Q: The target is a bacterial BFN domain-containing protein.

Target sequence: MTNKIEVAVNSIRLEENSDTPIMILSDPLTNKVLPIWIGTIEAVSIAYAQEGVLHERPQTHDLIIDVIESLNAVLKEVSISNIKDKTYYADLILSTINGDISLTARPSDAIALALRSEAPITVNKDVFEANSIDLIGDKAEDIQEFKEFIDNITPDDFL

Starting minibinder: MTEEQARELEELAVRFDAAAREFDAAIEELERRLSALMSKGERSREDEEEIRRIRRRLRGAKMQRRQIEFYQLRIRRILDEYYASQQ

A model of the two together, with the target as the first chain:
Amino acid sequence: MTNKIEVAVNSIRLEENSDTPIMILSDPLTNKVLPIWIGTIEAVSIAYAQEGVLHERPQTHDLIIDVIESLNAVLKEVSISNIKDKTYYADLILSTINGDISLTARPSDAIALALRSEAPITVNKDVFEANSIDLIGDKAEDIQEFKEFIDNITPDDFL
Amino acid sequence: MTEEQARELEELAVRFDAAAREFDAAIEELERRLSALMSKGERSREDEEEIRRIRRRLRGAKMQRRQIEFYQLRIRRILDEYYASQQ
Repeated sequence: MTNKIEVAVNSIRLEENSDTPIMILSDPLTNKVLPIWIGTIEAVSIAYAQEGVLHERPQTHDLIIDVIESLNAVLKEVSISNIKDKTYYADLILSTINGDISLTARPSDAIALALRSEAPITVNKDVFEANSIDLIGDKAEDIQEFKEFIDNITPDDFL
Repeated sequence: MTEEQARELEELAVRFDAAAREFDAAIEELERRLSALMSKGERSREDEEEIRRIRRRLRGAKMQRRQIEFYQLRIRRILDEYYASQQ
């Protein structure tokens, strides 16, 4: 049994009372999700990555990826590894010429970087199981979500 | 879930499968361009800038491809649950 669960960014929602963005991380094998409150700037950065938005000049998270690559390192994995006092902590696992190193980051920044790379996003199994909720979706809403996504993507944007 | 919704999901599954193949082809093309530049013995400043540009485009395409895969898994799971309930 692995101690990690691979997740994807399902959506970003606004908390009703505060307009604070909530990043919803889903386990594609179940209906369970992990909600994590994040900052507005980071939420926009995550949304840009999900939409495949390319900027003429790199934004901060794109620049960080460029720096990692320029140093001949690889972002191997982003892991949400711990929660303390209702605050989630993430690790960036970097492969370098001297071996793997781990850097602590906010989940929002870690996810933004993972989405700009090939790095999987994982959550510690105990953290996920203790803090996840069931997301019971309306099938009509799921179908509309799928239609909107597939209608708005094209590989030609990247060629 | 209704039978009509299941048909819509089957049609979407076909569209997502096609999109996955199109993105795989685009990724392969970008990788060929990158490999060609990386294999040059001497690279100009313009070559290095193009390598960085291609890498950014490749990352974007791969992100979209990964999102397609997650939707393929979600659609298949929903359909499998529906068909299981019909038995």

A: All structures and outcomes here are computed, not measured in experiments.

Q: What does Q64F/I75F do in the binder's second helix?

A: Predicted binding stays about level, so the starting design remains the incumbent. F64 trades hydrogen bonds to the backbone of target Q50 and E51 for contacts that include F149 and I153, perhaps an even exchange. F75 touches target F146, as isoleucine does.

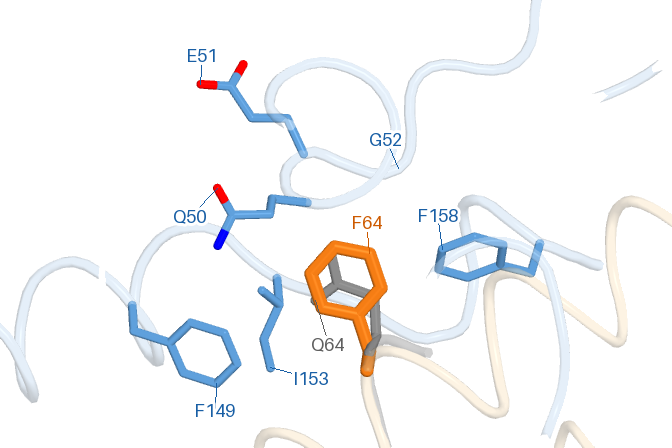
Q64F near target Q50, F149, I153 and F158, with the old side chain gray, the new one orange and target residues blue. Here and below, any dashes link polar atoms that lie close in one sampled model; the description keeps to bonds found in a majority of the models.

Q: And G60A/F70R, in the same helix?

A: This scores about level with the incumbent and is not kept. The methyl group of A60 reaches target L54 and F158, while R70 retains target A8 but loses P28. A gain may be offsetting a loss.

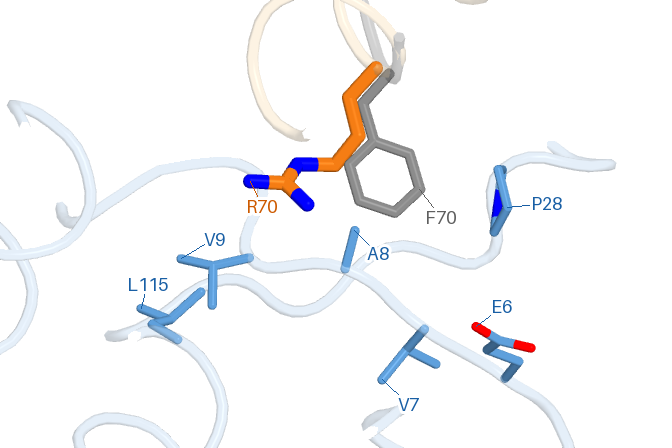
F70R with target A8, P28 and L115.

Q: What about F23W/Q67R/Y71E?

A: It is predicted to strengthen binding and becomes the incumbent. In the first helix, W23 lays a larger ring against the same target residues, I153, T154, P155 and F158. In the second, the longer R67 adds a hydrogen bond to the backbone of target Q50, while E71 loses its bond to target E145. Any of these mutations could carry the gain.

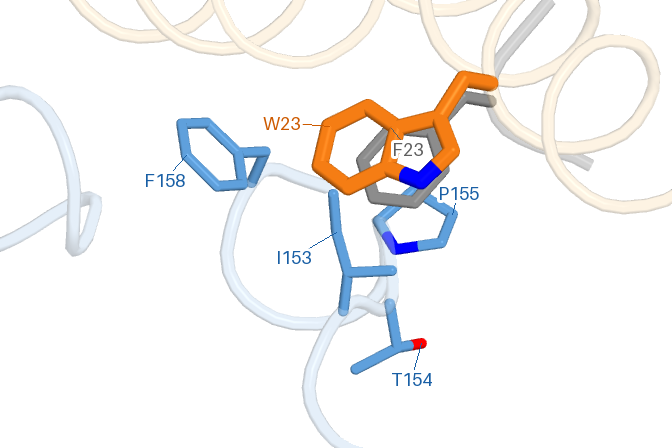
F23W beside target I153, T154, P155 and F158.

Q: How does K62F/E71A/R74Y fare?

A: It scores below the incumbent. F62 gives up a salt bridge with target E118, and Y74 replaces salt bridges to target D142 and E145 with a hydrogen bond to D142. A71 also loses target F149. These acidic patches plausibly prefer positive partners to aromatic rings.

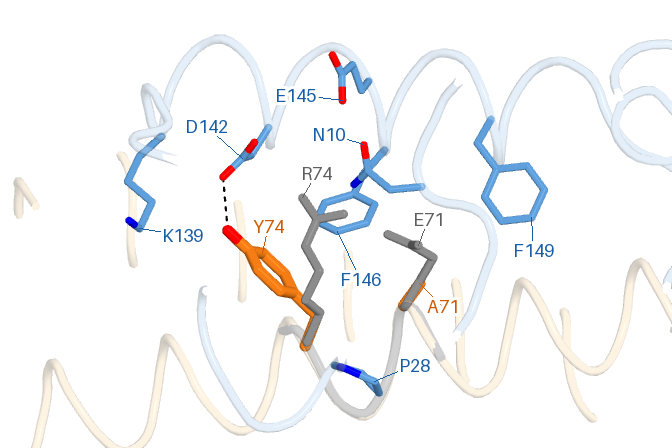
R74Y and E71A near target D142, E145, F146 and F149.

Q: What happens with L30Y/L73F/R77H?

A: The step is expected to hurt badly. Y30 gains a hydrogen bond to the backbone of target L159, but F73 only grazes target P28, where leucine rests. The shorter H77 loses arginine's hydrogen bonds to the target loop at P28, T30 and N31. Which change matters most is unresolved.

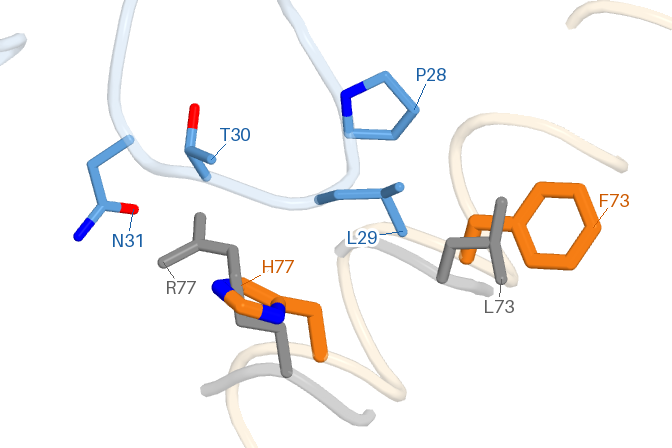
R77H and L73F along target P28, L29, T30 and N31.

Q: And L9V/Q64I/L73F?

A: By the model, this design is much less likely to bind. The smaller V9 in the first helix loses target F146, and F73 loses target P28. I64 exchanges its hydrogen bond to target Q50 for contact with G52 and F149. L73F recurs from the previous setback, making it a suspect.

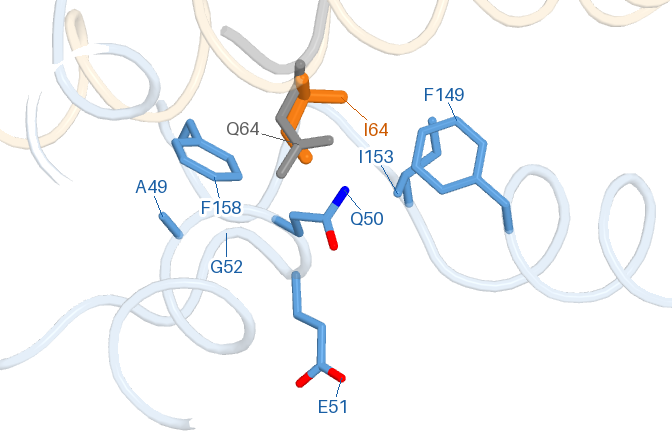
Q64I among target Q50, G52, F149 and I153.

Q: What does F16Y/R52Q do?

A: It scores above the incumbent and replaces it. In the first helix, Y16 keeps the ring's contacts with target F146, F149 and I150, and its hydroxyl bonds to the backbone of F146. Q52, in the second helix, merely brushes target D66. The added bond is an appealing explanation, though the mutations are not separated.

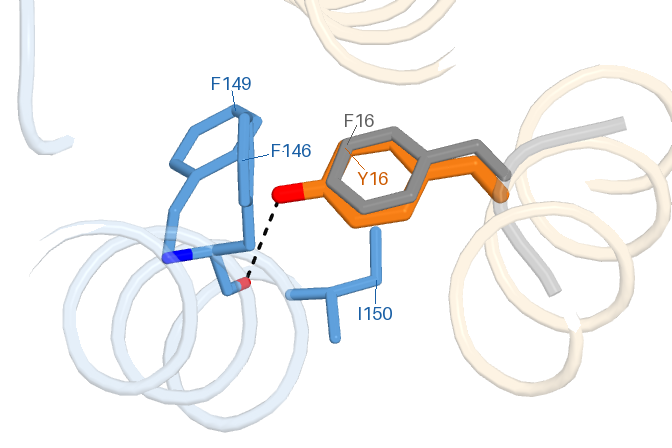
F16Y with target F146, F149 and I150.

Q: How about R56M/M63S/R67M?

A: Binding is predicted to weaken sharply. M56 cannot keep the salt bridge to target D66, nor M67 the hydrogen bond to the backbone of target Q50. Little S63 scarcely reaches target A49 and L115. Lost charge pairing and looser packing may both contribute.

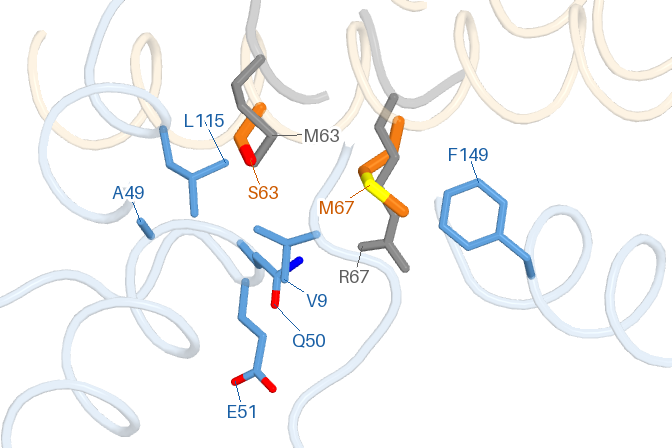
R67M and M63S near target A49, Q50, L115 and F149.

Q: What comes of W23K/I75Y/R77H?

A: It is expected to hurt. K23 abandons nearly all of tryptophan's contact with target I153, T154, P155 and F158, a largely nonpolar surface that probably suits a ring better. Y75 still meets target F146, and H77 swaps arginine's hydrogen bonds for a bond to the backbone of target L29.

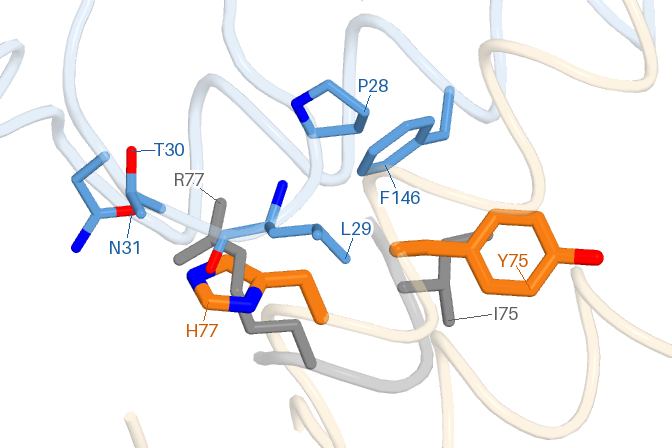
R77H and I75Y with target P28 through N31 and F146.

Q: And Q64Y/R67Q/F70R?

A: That scores far below the incumbent. Y64 shifts its backbone partners from target A49 and Q50 to E51 and G52, and adds F149 and F158. However, Q67 loses target Q50, and R70 loses target E6 and P28. Richer contacts at one position do not guarantee a better whole.

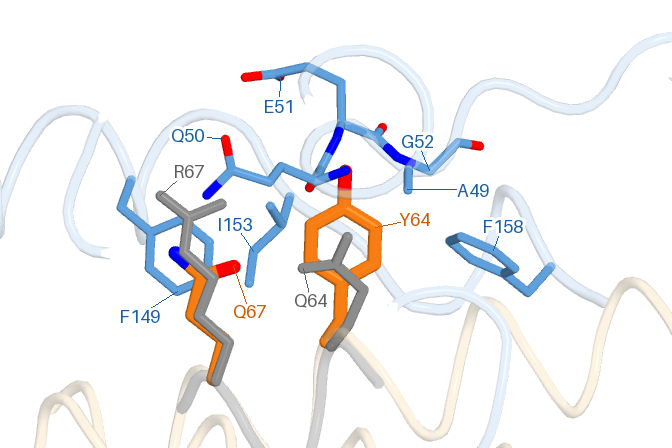
Q64Y and R67Q beside target Q50, E51, G52 and F149.

Q: What is the effect of M63H/Q64L/E71F?

A: The step is expected to help, and it gives the new incumbent. H63 forms a hydrogen bond with target Q50 while staying against L115. L64 gives up glutamine's hydrogen bonds and nestles among target G52, F149, I153 and F158. F71 puts a ring against target F146 and F149 and removes a negative charge near E145. Together they seem to match this hydrophobic patch and its polar edge better.

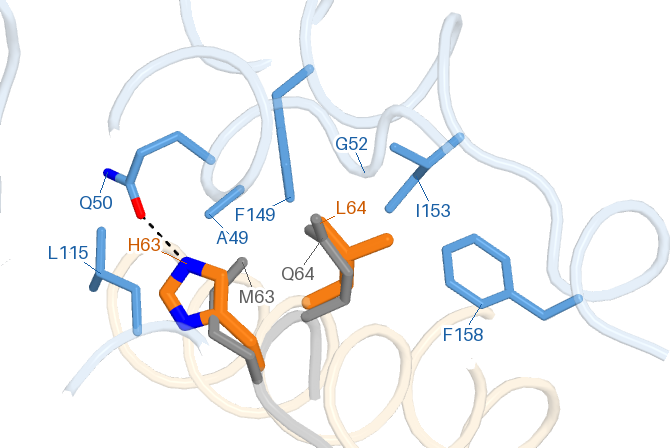
Q64L and M63H among target Q50, L115, F149, I153 and F158.

Q: How does H63M/F70R/F71Y compare?

A: It is predicted to weaken binding greatly. M63 loses the hydrogen bond to target Q50, and R70 loses the ring's firm contact with target A8 and P28, although Y71 gains a bond to target E145. F70R appears tolerated alongside G60A, so it cannot simply take all the blame.

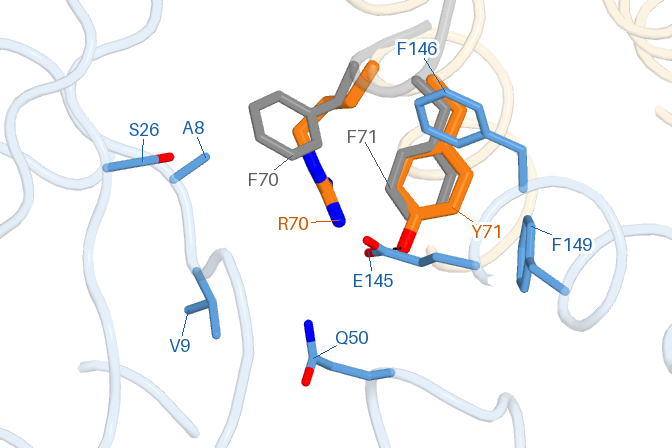
F71Y and F70R near target A8, E145, F146 and F149.

Q: What about R21V/W23Y/H63L?

A: The model makes it less likely to bind. Binder position 21 has no stable target contact either way. Y23 keeps tryptophan's partners and adds a bond to the backbone of target T154, while L63 cannot hydrogen-bond to target Q50. The smaller ring or that missing bond could be responsible.

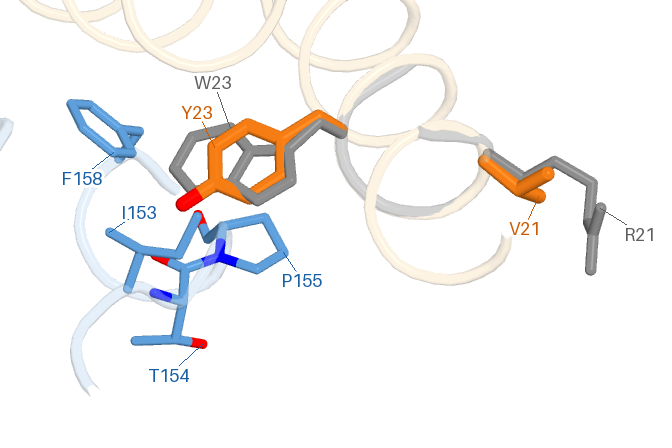
W23Y and R21V, shown with target I153, T154, P155 and F158.

Q: And W23F/L64H?

A: This falls far below the incumbent in score. F23 meets the same target residues with less surface. H64 loses target G52 and F149 and picks up E51, so its polar ring may fit this site less well than leucine.

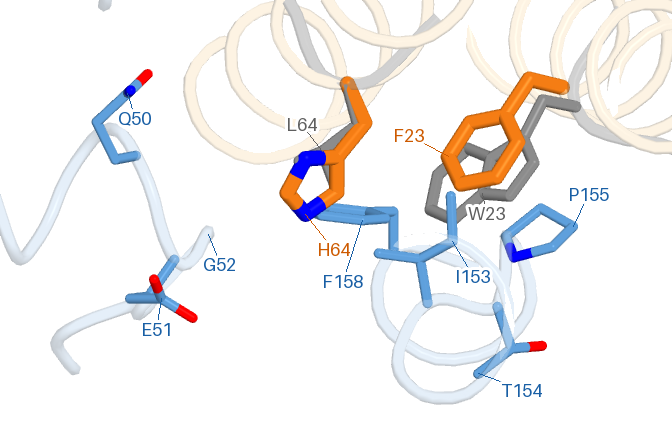
L64H and W23F with target E51, I153, P155 and F158.

Q: What does R15M/L30K/R66H do?

A: Weaker binding is predicted. In the first helix, M15 forfeits the salt bridge to target D151, while K30 still touches target L159. In the second, H66 loses the hydrogen bond to the backbone of target S117. Arginine's charge and reach may be what is missed.

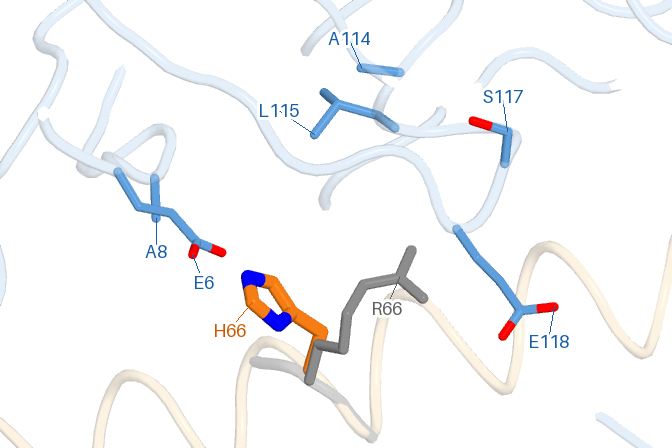
R66H near target E6, A8, S117 and E118.

Q: How does A61L/F71W/R74L fare?

A: It is expected to hurt a great deal. L61 adds target P155, and W71 keeps phenylalanine's partners, but L74 cannot form the salt bridges to target D142 and E145. Binder L64 also loses target I153, possibly because of the extra bulk nearby.

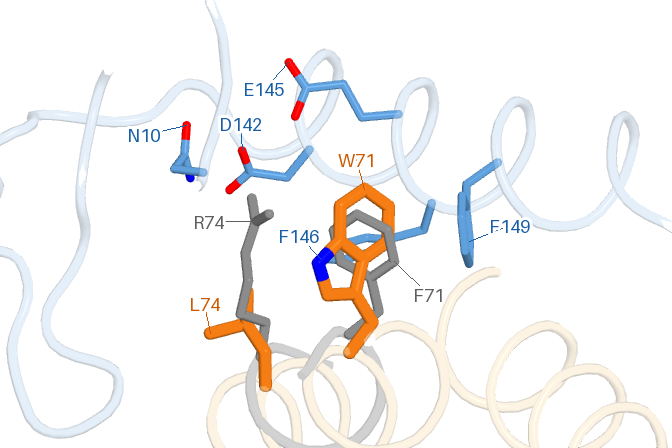
F71W and R74L beside target D142, E145, F146 and F149.

Q: And A61L/R67V?

A: By the model, binding becomes far less likely. V67 retains target F149 but loses Q50, backbone hydrogen bond included. Again L61 gains target P155 as binder L64 loses target I153, suggesting that leucine at 61 disturbs the neighboring fit.

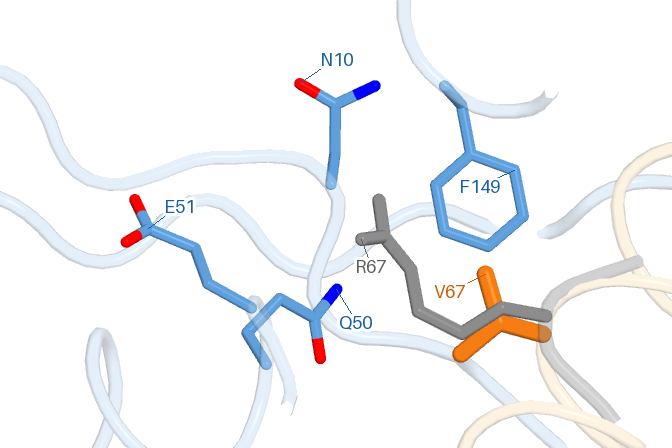
R67V with target N10, Q50, E51 and F149.

Q: What happens with A19G/L30I/R77G?

A: Little change in binding is predicted, and the incumbent stays. G19 loses target I150, I30 adds target F158, and G77 lets go of the target loop at P28, T30 and N31. Those loop bonds may be dispensable or compensated here, so their loss alone does not explain the setbacks involving R77H.

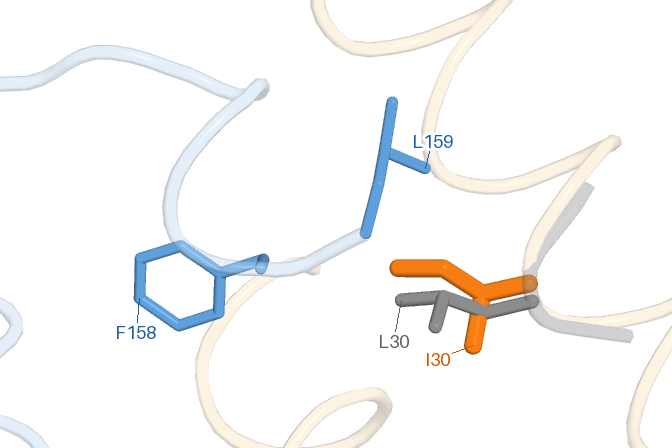
L30I beside target F158 and L159.

Q: Which design is best overall?

A: The one carrying F16Y/F23W/R52Q/M63H/Q64L/Q67R/Y71F. It scores far above the start, and its interface is predicted with confidence.

Final sequence: MTEEQARELEELAVRYDAAAREWDAAIEELERRLSALMSKGERSREDEEEIQRIRRRLRGAKHLRRRIEFFQLRIRRILDEYYASQQ

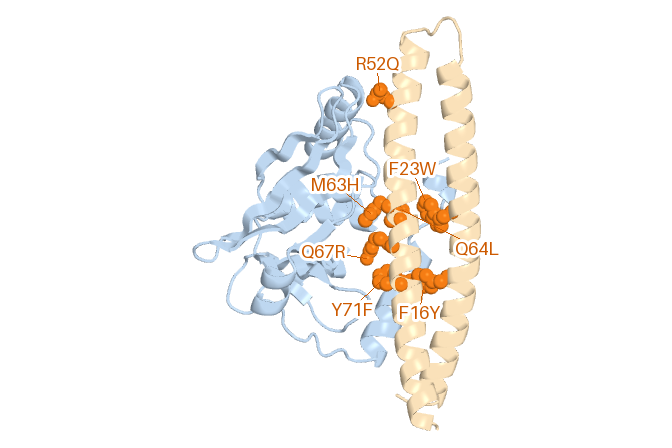
The final complex, with the target pale blue, the binder pale orange and side chains that differ from the start as orange spheres.

Q: What does this target want from a binder?

A: The predictions favor hydrophobic cover over target F146, F149, I150, I153 and F158. The binder supplies it with a broad tryptophan at 23, leucine at 64, phenylalanine at 71 and a tyrosine at 16 that also bonds to the backbone. At the edges, they favor binder H63 and R67 hydrogen-bonding to target Q50, and positive side chains at binder 15, 56, 62 and 74 facing target D151, D66, E118 and the D142/E145 pair, respectively.

They disfavor designs that remove those charges, replace binder R67, shrink W23, or introduce leucine at 61, phenylalanine at 73 or histidine at 77. Because the mutations come in groups, each single-position preference remains an inference.